Side-chain substitutions in a minibinder against cytochrome b5 reductase 4

A phenylalanine in a loop near the end of the target chain is the most distinctive residue of this site, which also takes in several strands and their neighbouring loops. The target is the FAD-binding FR-type domain of cytochrome b5 reductase 4 from Xenopus tropicalis, and the binder is a 77-residue protein with three helices. All structures and outcomes described here come from prediction, and none has been measured.

Target sequence: LYYRKCRLASKTDINYNTKLFCVQLPQGCHLQVPVGHHIYLKMNISGVDIVKPYTPVASCLLPDAQYSTFCNKQCLYLMIKIYPNGSITPHLENLTVGDYISISNPQGTFSSF

Starting binder sequence: METRKERLRRVLAMADRHAPKFREHFERMIKRDGLEDGFTSEEFERYFLEFAEKNELYDDPPLLEHVFLQQILDYYN

Here is the predicted structure of the unmutated complex.
Amino acid sequence: LYYRKCRLASKTDINYNTKLFCVQLPQGCHLQVPVGHHIYLKMNISGVDIVKPYTPVASCLLPDAQYSTFCNKQCLYLMIKIYPNGSITPHLENLTVGDYISISNPQGTFSSF
Amino acid sequence: METRKERLRRVLAMADRHAPKFREHFERMIKRDGLEDGFTSEEFERYFLEFAEKNELYDDPPLLEHVFLQQILDYYN
Repeated sequence: LYYRKCRLASKTDINYNTKLFCVQLPQGCHLQVPVGHHIYLKMNISGVDIVKPYTPVASCLLPDAQYSTFCNKQCLYLMIKIYPNGSITPHLENLTVGDYISISNPQGTFSSF
Repeated sequence: METRKERLRRVLAMADRHAPKFREHFERMIKRDGLEDGFTSEEFERYFLEFAEKNELYDDPPLLEHVFLQQILDYYN
């Protein structure tokens, strides 16, 4: 399990409490999350590392006129519901495009749901 | 033509409407199969497909499955 710093490329409102985040991998790095796998997102909040699992929404499941297979390998899309009392999602909401967040390599098993 | 944002909003609304029933279904399946300590993506997909068939949720099933999984993870974390 290891983390890379990924740049927030866009943040899009889907509805009043859910946003679509596009996080961009480092240049020359390719990460493809297999179907049914997830990543861990890590943020340091007030001196404490908070880690949460997120399942990327594959860009092939979000077709757009500008779709590109290579763009999918450079970005991860995360649809995240913001919970006001959540440990990490309120801080994700406050990120600015260009900020960095830590994203793990893909994992295939969910524990302690 | 439907935009990506419109599609996400539509599927998210469908997921939100069914989320309590799906959570109850998922909890039953986890308990039945002894998976309280963890589950695989294959096990989750199977539970999702059973639920989707029973409830006639045929609109954009791959995206709906991703949304349901994230809602489950968020609810218990």

Each variant is compared with the parent, the best design up to that point. Substitutions are always in the binder, and target residues are identified as such.

(1) The substitution p.Asp37Lys makes the modelled interaction much weaker. Asp37 lies in a binder loop and only grazes target Ser111 and Ser112. With its charge reversed, the binder cannot be placed reliably on the target, so there are no new contacts to explain the loss. The starting design remains the parent.

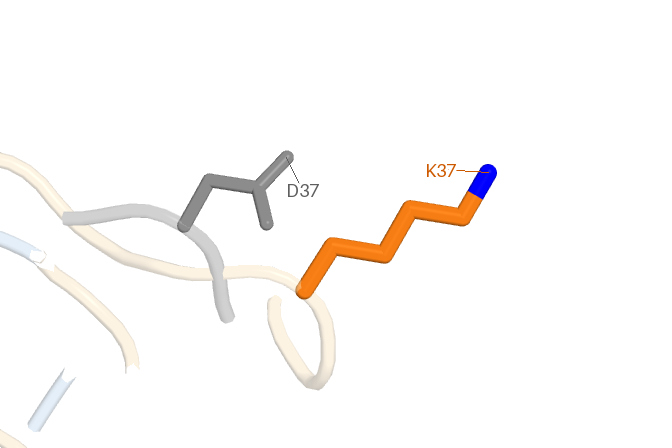
The p.Asp37Lys variant is laid onto the parent's pose, with the old side chain gray and the new one orange; target residues, blue in close-ups, are too distant to appear here. The close-ups each come from a single predicted structure, whose polar contacts are dashed; a bond that most other predictions lack is treated as absent in the text.

(2) With p.Arg9Val/p.Leu69His, the modelled interaction becomes much stronger. In helix 1, Val9 keeps the arginine's contact with target Ile14 but gives up the hydrogen bond to its backbone. In helix 3, Leu69 lies against target Thr55 and Phe110, whereas His69 meets target Gly36. Nearby, Asp74 gains a hydrogen bond to target Tyr83. Valine plausibly suits its nonpolar neighbour, and histidine a surface with exposed polar groups, but neither is tested alone. Both are carried forward in the new parent.

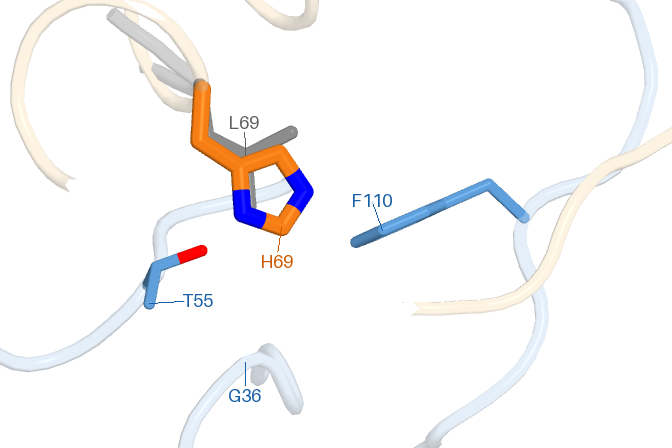
The p.Leu69His substitution is shown with target Gly36, Thr55 and Phe110.

(3) A much weaker modelled interaction follows p.Asp74Ile. In helix 3, Asp74 rests against target Tyr83 and hydrogen-bonds to it. Isoleucine has no polar group to offer and contacts target Tyr54 instead. Extra packing by Leu12, Leu73 and Tyr76 does not compensate, which suggests that the polar link matters more than added hydrophobic surface. The parent is kept.

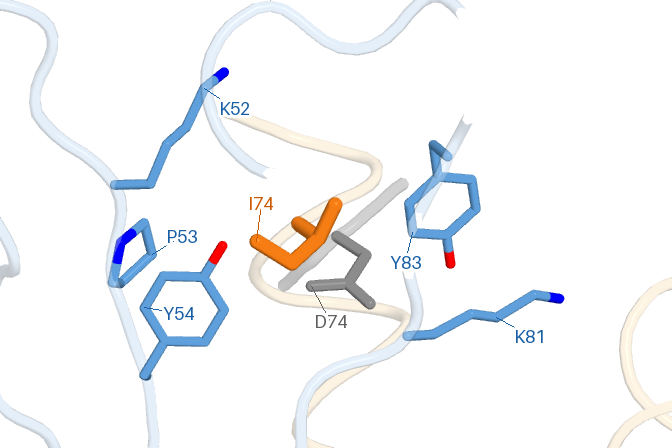
The p.Asp74Ile substitution is shown with nearby target residues, including Tyr54, Lys81 and Tyr83.

(4) For p.Gln70Tyr, the modelled interaction is far weaker. Gln70, in helix 3, hydrogen-bonds to the backbone of target Pro53 and Thr55 and lies along target Tyr54. The variant has no dependable binding arrangement and is set aside. A bulky, rigid ring probably cannot reproduce the way the flexible amide meets that backbone.

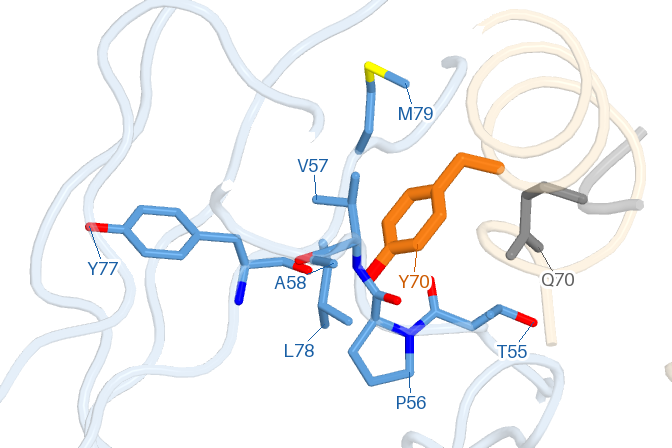
The p.Gln70Tyr variant is laid onto the parent's pose, among target residues including Thr55, Val57 and Met79.

(5) Introducing p.Arg4Thr strengthens the modelled interaction. Arg4, early in helix 1, leans on target Pro63, while the shorter threonine only skims target Leu62 and Asp64. Arg7 gains a hydrogen bond to the backbone of target Leu61, Leu8 reaches target Leu62, and Leu12 reaches target Ile14. Asp16 loses a salt bridge with target Lys81, and His69 leaves target Gly36. Removing the long side chain may let helix 1 settle more closely. This variant becomes the parent.

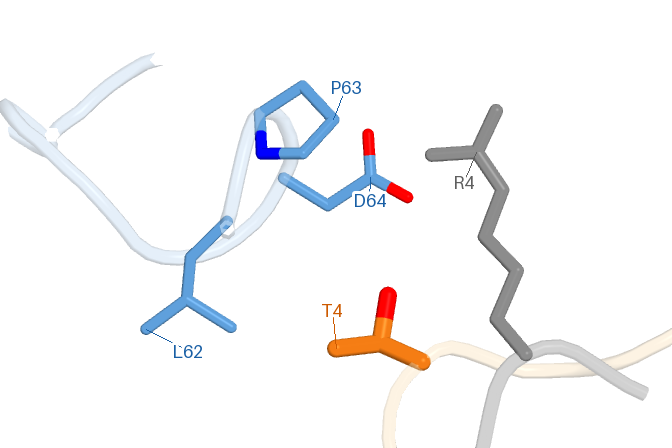
The p.Arg4Thr substitution is shown beside target Leu62, Pro63 and Asp64.

(6) The pair p.Thr40Tyr/p.Asn77Tyr weakens the modelled interaction. In the loop before helix 2, Thr40 brushes target Gly108 and Thr109, but tyrosine finds no lasting partner. At the binder's C terminus, Tyr77 keeps the backbone hydrogen bond to target Lys52 and the contact with target Pro53, but loses target Phe110. Backbone hydrogen bonds from Phe39 to target Phe110 and from Ser41 to target Gly108 also disappear, so disturbed loop pairing may contribute. Neither substitution is retained.

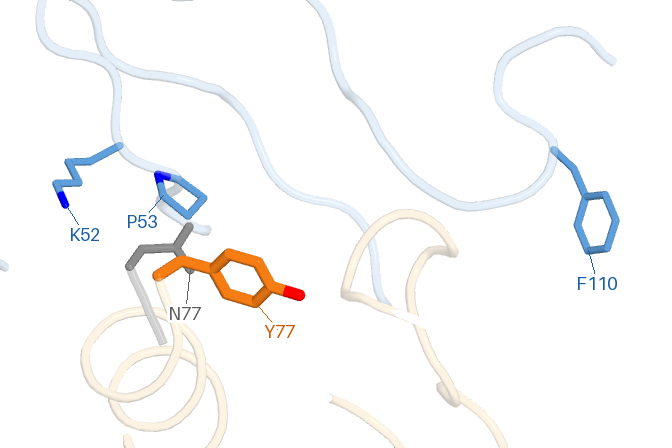
The p.Asn77Tyr substitution is shown with target Lys52, Pro53 and Phe110.

(7) With p.Ile30Trp/p.Leu73Val, the modelled interaction gets weaker. Ile30 in helix 1 has no persistent target contact, whereas tryptophan reaches target Phe113. Val73 in helix 3 touches target Pro53 and Phe110, as leucine does. However, His69 loses the hydrogen bond and packing it has with target Thr55 in the parent, and Ser41 loses its backbone bond to target Gly108. The shorter, beta-branched valine may seat the helix less well, though the tryptophan could also be responsible. The parent stands.

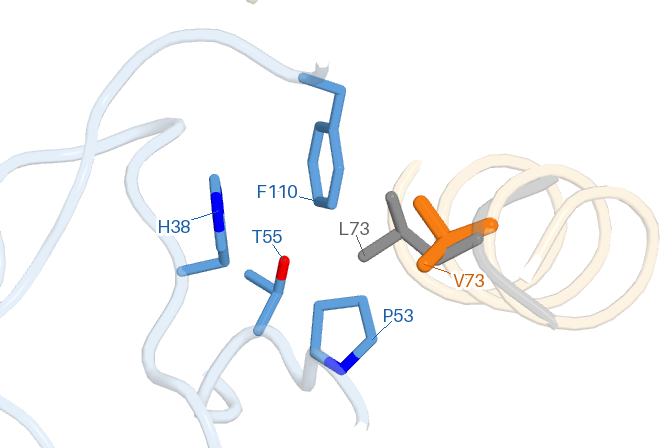
The p.Leu73Val substitution is shown with target His38, Pro53, Thr55 and Phe110.

(8) The variant p.Arg7Tyr/p.Asn77His gives a much weaker modelled interaction. Arg7 donates a hydrogen bond to the backbone of target Leu61, a residue that tyrosine scarcely reaches. His77 keeps its links to target Lys52 and Pro53 but not Phe110, and His69 no longer rests against target Thr55. Loosening opposite ends of the interface together may account for the size of the loss. The parent is unchanged.

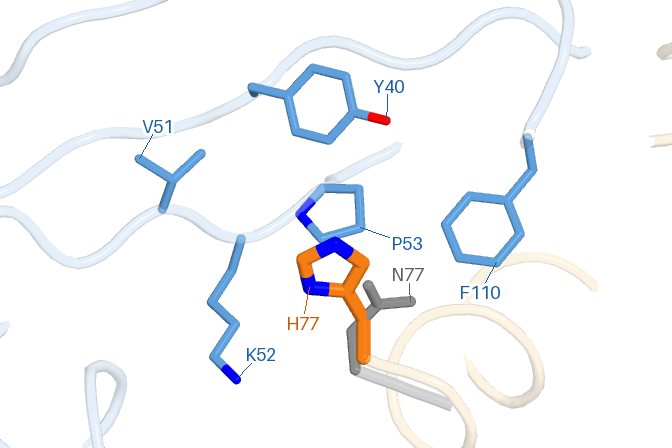
The p.Asn77His substitution is shown among target residues including Lys52, Pro53 and Phe110.

(9) On its own, p.Thr40His makes the modelled interaction weaker. Threonine's slight contact with target Gly108 and Thr109 becomes similarly slight contact along target Thr109 to Ser112. The flanking Phe39 and Ser41 lose their backbone bonds to this target loop, and His69 loses its hydrogen bond to target Thr55. New hydrogen bonds, including those from Glu36 to target His38 and Tyr40, do not make up the difference. Threonine, which stays, may serve mainly to shape the binder loop.

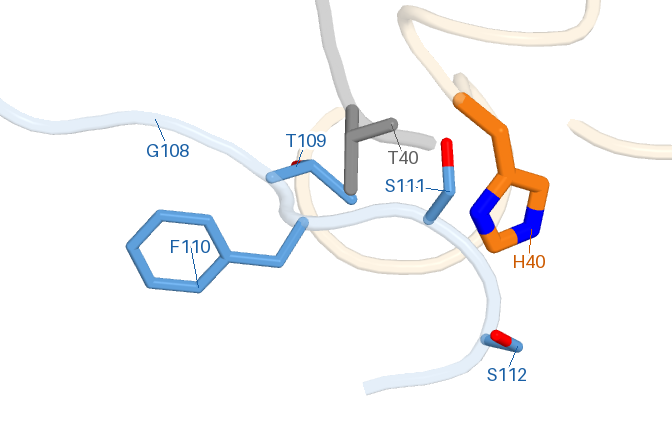
The p.Thr40His substitution is shown along target Gly108 to Ser112.

(10) Combining p.Ile30Tyr/p.Asp74Ala greatly weakens the modelled interaction. Tyr30 adds only a marginal contact with target Phe113, where isoleucine has no steady one. Ala74 still touches target Tyr83 but cannot hydrogen-bond to it, and Gln70 loses its bond to the backbone of target Pro53. The result fits the role inferred for Asp74 in variant 3, although an effect of Tyr30 is not excluded. Both are dropped.

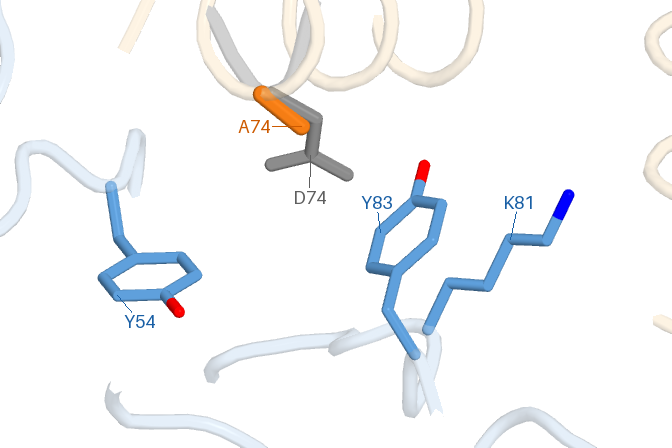
The p.Asp74Ala substitution is shown with target Tyr54, Lys81 and Tyr83.

(11) After p.Thr40Ser/p.Ser41Tyr, the modelled interaction is about as strong as before. Ser40, like threonine, stays at the fringe of the target loop. Tyr41 in helix 2 extends serine's contact with target Gly36 to Val35, and its backbone bond moves from target Gly108 to Thr109. The added surface may offset losses elsewhere, including the bonds from Phe39 to target Phe110 and from His69 to target Thr55. The parent is retained.

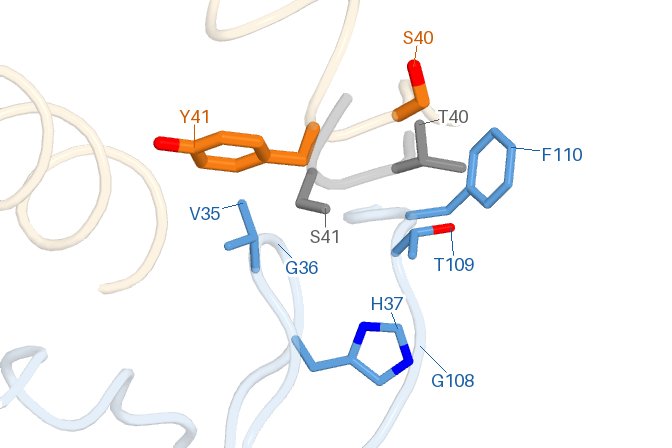
The p.Thr40Ser/p.Ser41Tyr substitutions are shown with target Val35 to His37 and Gly108 to Phe110.

(12) With p.His69Gln/p.Gln70His, the modelled interaction is far weaker. Gln69 preserves the hydrogen bond to target Thr55 and touches target Phe110. His70 contacts target Tyr54 and Ile80 but lacks glutamine's bonds to the backbone of target Pro53 and Thr55. Further along, Asp74 loses its bond to target Tyr83, and Asn77 loses its packing. Together with variant 4, this points to position 70 as the likelier cause. Neither change is kept.

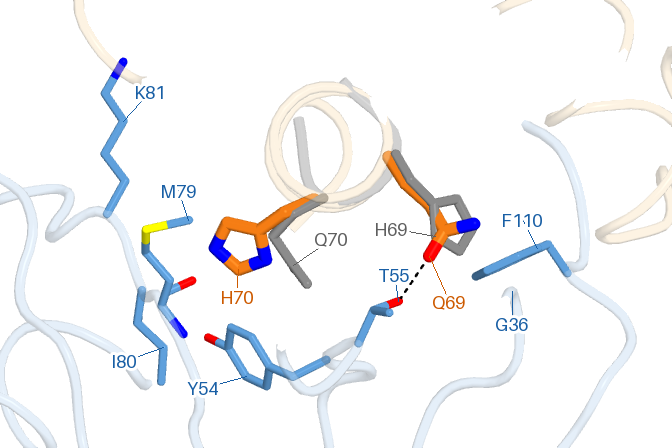
The p.His69Gln/p.Gln70His substitutions are shown among target residues including Tyr54, Thr55, Ile80 and Phe110.

(13) The pair p.Gln70Trp/p.Asn77Ile leaves the modelled interaction much weaker. Trp70 spreads over target Met79, Ile80 and Lys81, bonds to the backbone of target Met79, and uses its own backbone to bond to target Thr55. Ile77 keeps the asparagine's contacts and adds target Phe113. Yet glutamine's side-chain bonds are gone, and Lys5 and Leu12 come away from target Ile14. The large indole may be accommodated at the expense of the wider fit. The parent stays.

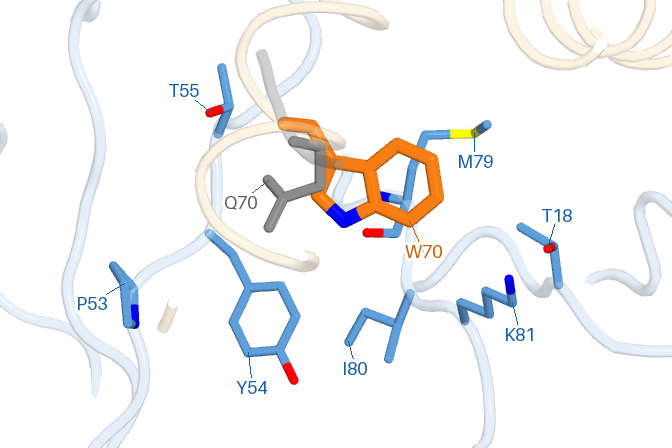
The p.Gln70Trp substitution is shown with target Thr18, Pro53 to Thr55 and Met79 to Lys81.

(14) For p.Ser41Thr/p.Leu73Pro, the modelled interaction weakens sharply. Thr41 still touches target Gly36 but lacks the backbone bond to target Gly108. Pro73 gives up leucine's contacts with target Pro53 and Phe110, and Phe39 also parts from target Phe110. Proline has no backbone amide hydrogen and probably distorts helix 3, although its effect is not isolated. The variant is set aside.

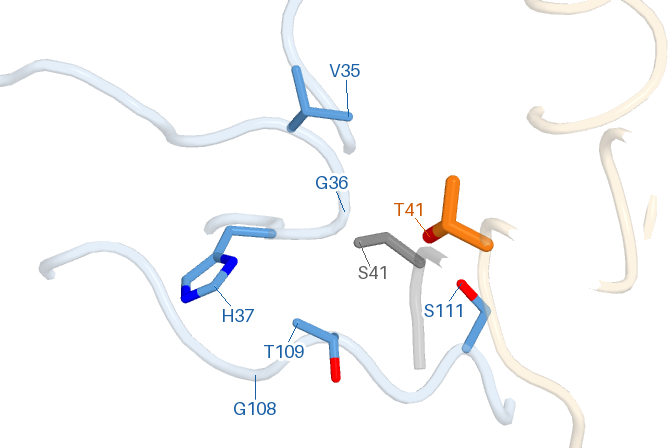
The p.Ser41Thr substitution is shown among target residues including Gly36, Gly108 and Thr109.

(15) Introducing p.Val9Arg/p.Asp37Lys leaves the modelled interaction essentially unchanged. Arg9 keeps the contact with target Ile14 and restores the bond to its backbone, while Lys37, like aspartate, only grazes the loop around target Ser111. Tolerance of Arg9 hints that His69 matters more in variant 2. Lys37 is very costly in variant 1, so its effect appears to depend on the surrounding sequence, in a way the contacts do not explain. The parent keeps Val9 and Asp37.

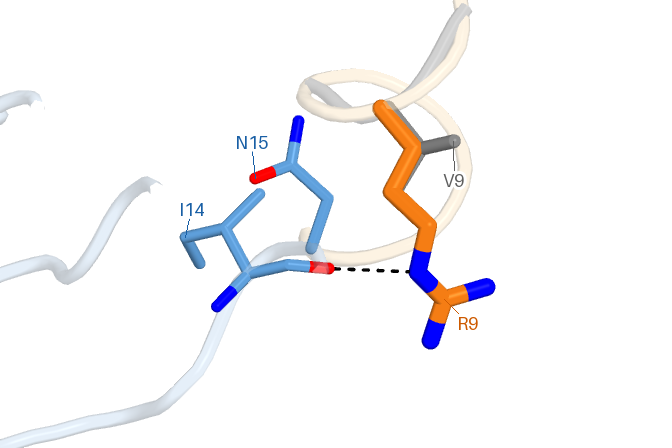
The p.Val9Arg substitution is shown beside target Ile14 and Asn15.

(16) The variant p.Phe39Ala/p.Asn77Ser has about the same modelled strength as the parent. Both positions lose their packing against target Phe110, but their backbone bonds survive, from Ala39 to target Phe110 and from Ser77 to target Lys52. Phe26 and Ile72 now meet target Phe110 and may replace the missing cover. Ser41 loses its bond to target Gly108 without evident net cost. The parent is kept.

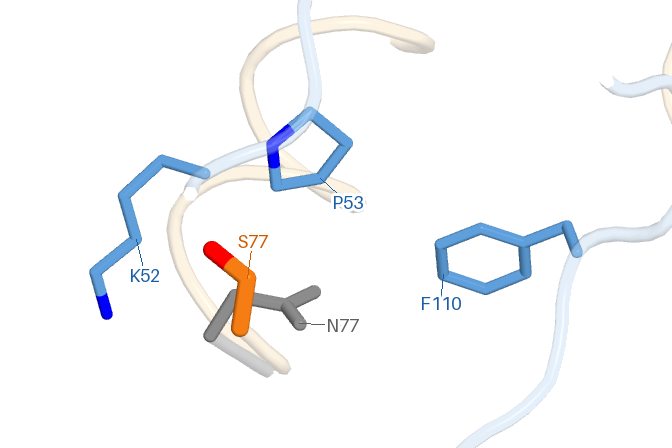
The p.Asn77Ser substitution is shown with target Lys52, Pro53 and Phe110.

(17) With p.Asp37Ala/p.Asp74Leu, the modelled interaction becomes much weaker. Position 37 remains peripheral, now near target Ser112 and Phe113. Leu74 exchanges the hydrogen bond and contact with target Tyr83 for packing against target Pro53 and Tyr54. This resembles isoleucine in variant 3 and again suggests that a nonpolar side chain cannot replace the carboxylate. Neither substitution goes forward.

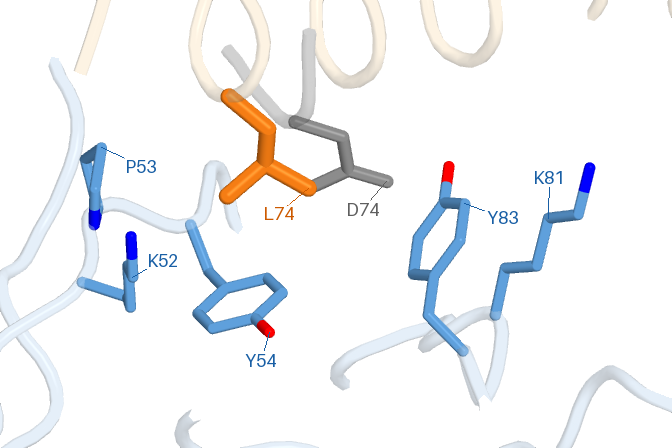
The p.Asp74Leu substitution is shown among target residues including Pro53, Tyr54 and Tyr83.

(18) The pair p.Leu8Phe/p.Phe26Ile makes little difference to the modelled interaction. Phe8 meets the same target residues as leucine, namely Ile14, Leu62 and Met79, so this hydrophobic patch appears to accept either shape. Position 26, later in helix 1, has no sustained target contact before or after. The parent stands.

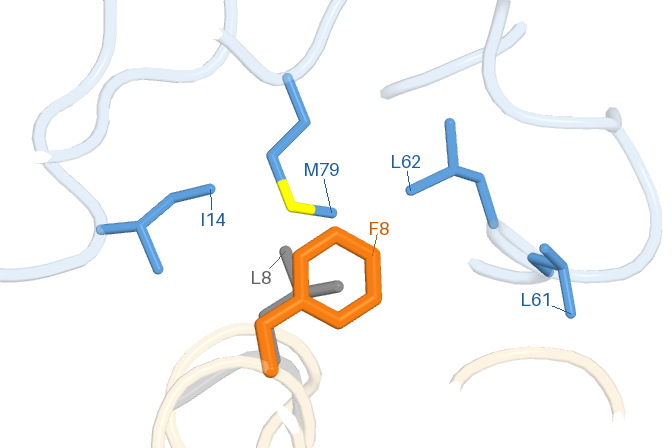
The p.Leu8Phe substitution is shown with target Ile14, Leu61, Leu62 and Met79.

(19) For p.Thr40Gln/p.Ser41Thr, the modelled interaction gets weaker. Gln40 remains marginal, near target Thr109. Thr41 trades serine's backbone bond to target Gly108 for a bond to the backbone of target Gly36, and also touches target His37. The binder shifts, Phe39 loses its hold on target Phe110, and His69 loses its bond to target Thr55. Disturbed loop pairing is again a plausible cause, and the parent is retained.

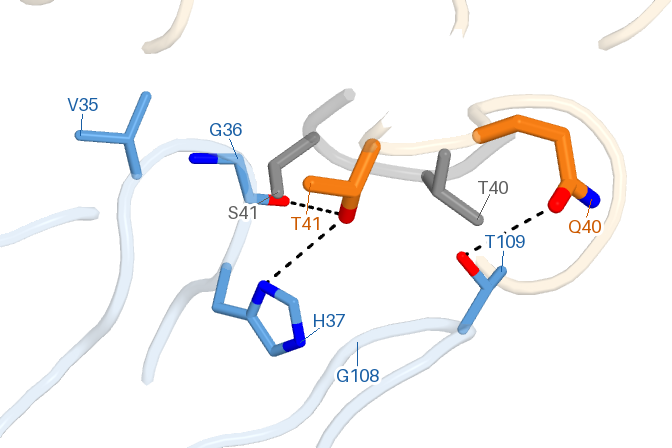
The p.Thr40Gln/p.Ser41Thr substitutions are shown with target Val35 to His37, Gly108 and Thr109.

The best design overall is variant 5, which carries p.Arg4Thr/p.Arg9Val/p.Leu69His. Its modelled interaction is much stronger than that of the starting design, and its interface is predicted with confidence.

Final binder sequence: METTKERLVRVLAMADRHAPKFREHFERMIKRDGLEDGFTSEEFERYFLEFAEKNELYDDPPLLEHVFHQQILDYYN

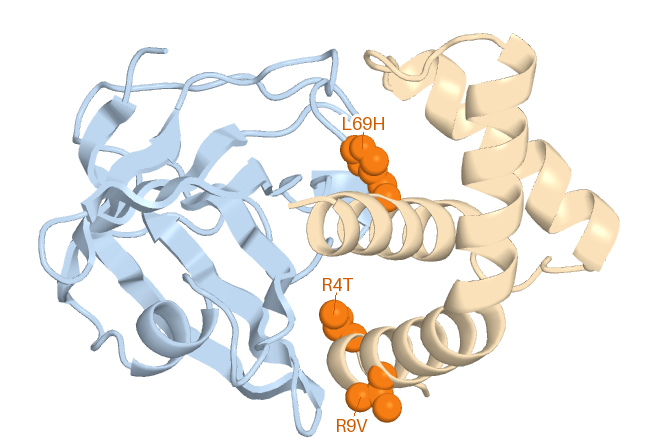
The whole final complex is shown with the target pale blue, the binder pale orange and the side chains that differ from the start as orange spheres.

The predictions favor a binder whose helix 3 combines well-placed polar groups with hydrophobic packing. Gln70 bonds to the backbone of target Pro53 and Thr55, Asp74 to target Tyr83, and His69 to target Thr55, while Leu73 covers target Pro53 and Phe110. On helix 1, they favor threonine over arginine at position 4, an arginine at 7 that reaches the backbone of target Leu61, and hydrophobic side chains at 8 and 12 against target Ile14 and Met79. Positions 39 to 41 pair with the target loop around Phe110 through their backbone, and a small hydroxyl-bearing residue at 40 appears to suit this best. Positions 9, 39, 41 and 77 each tolerate a different side chain in at least one combination.

The predictions disfavor aromatic rings at position 70, nonpolar residues at 74 and larger side chains at 40. Valine or proline at 73 and tyrosine at 7 also fare poorly, though only paired substitutions test them. Across the series, extra contacts do not rescue the modelled interaction once the side-chain hydrogen bonds of Gln70 or Asp74 are lost.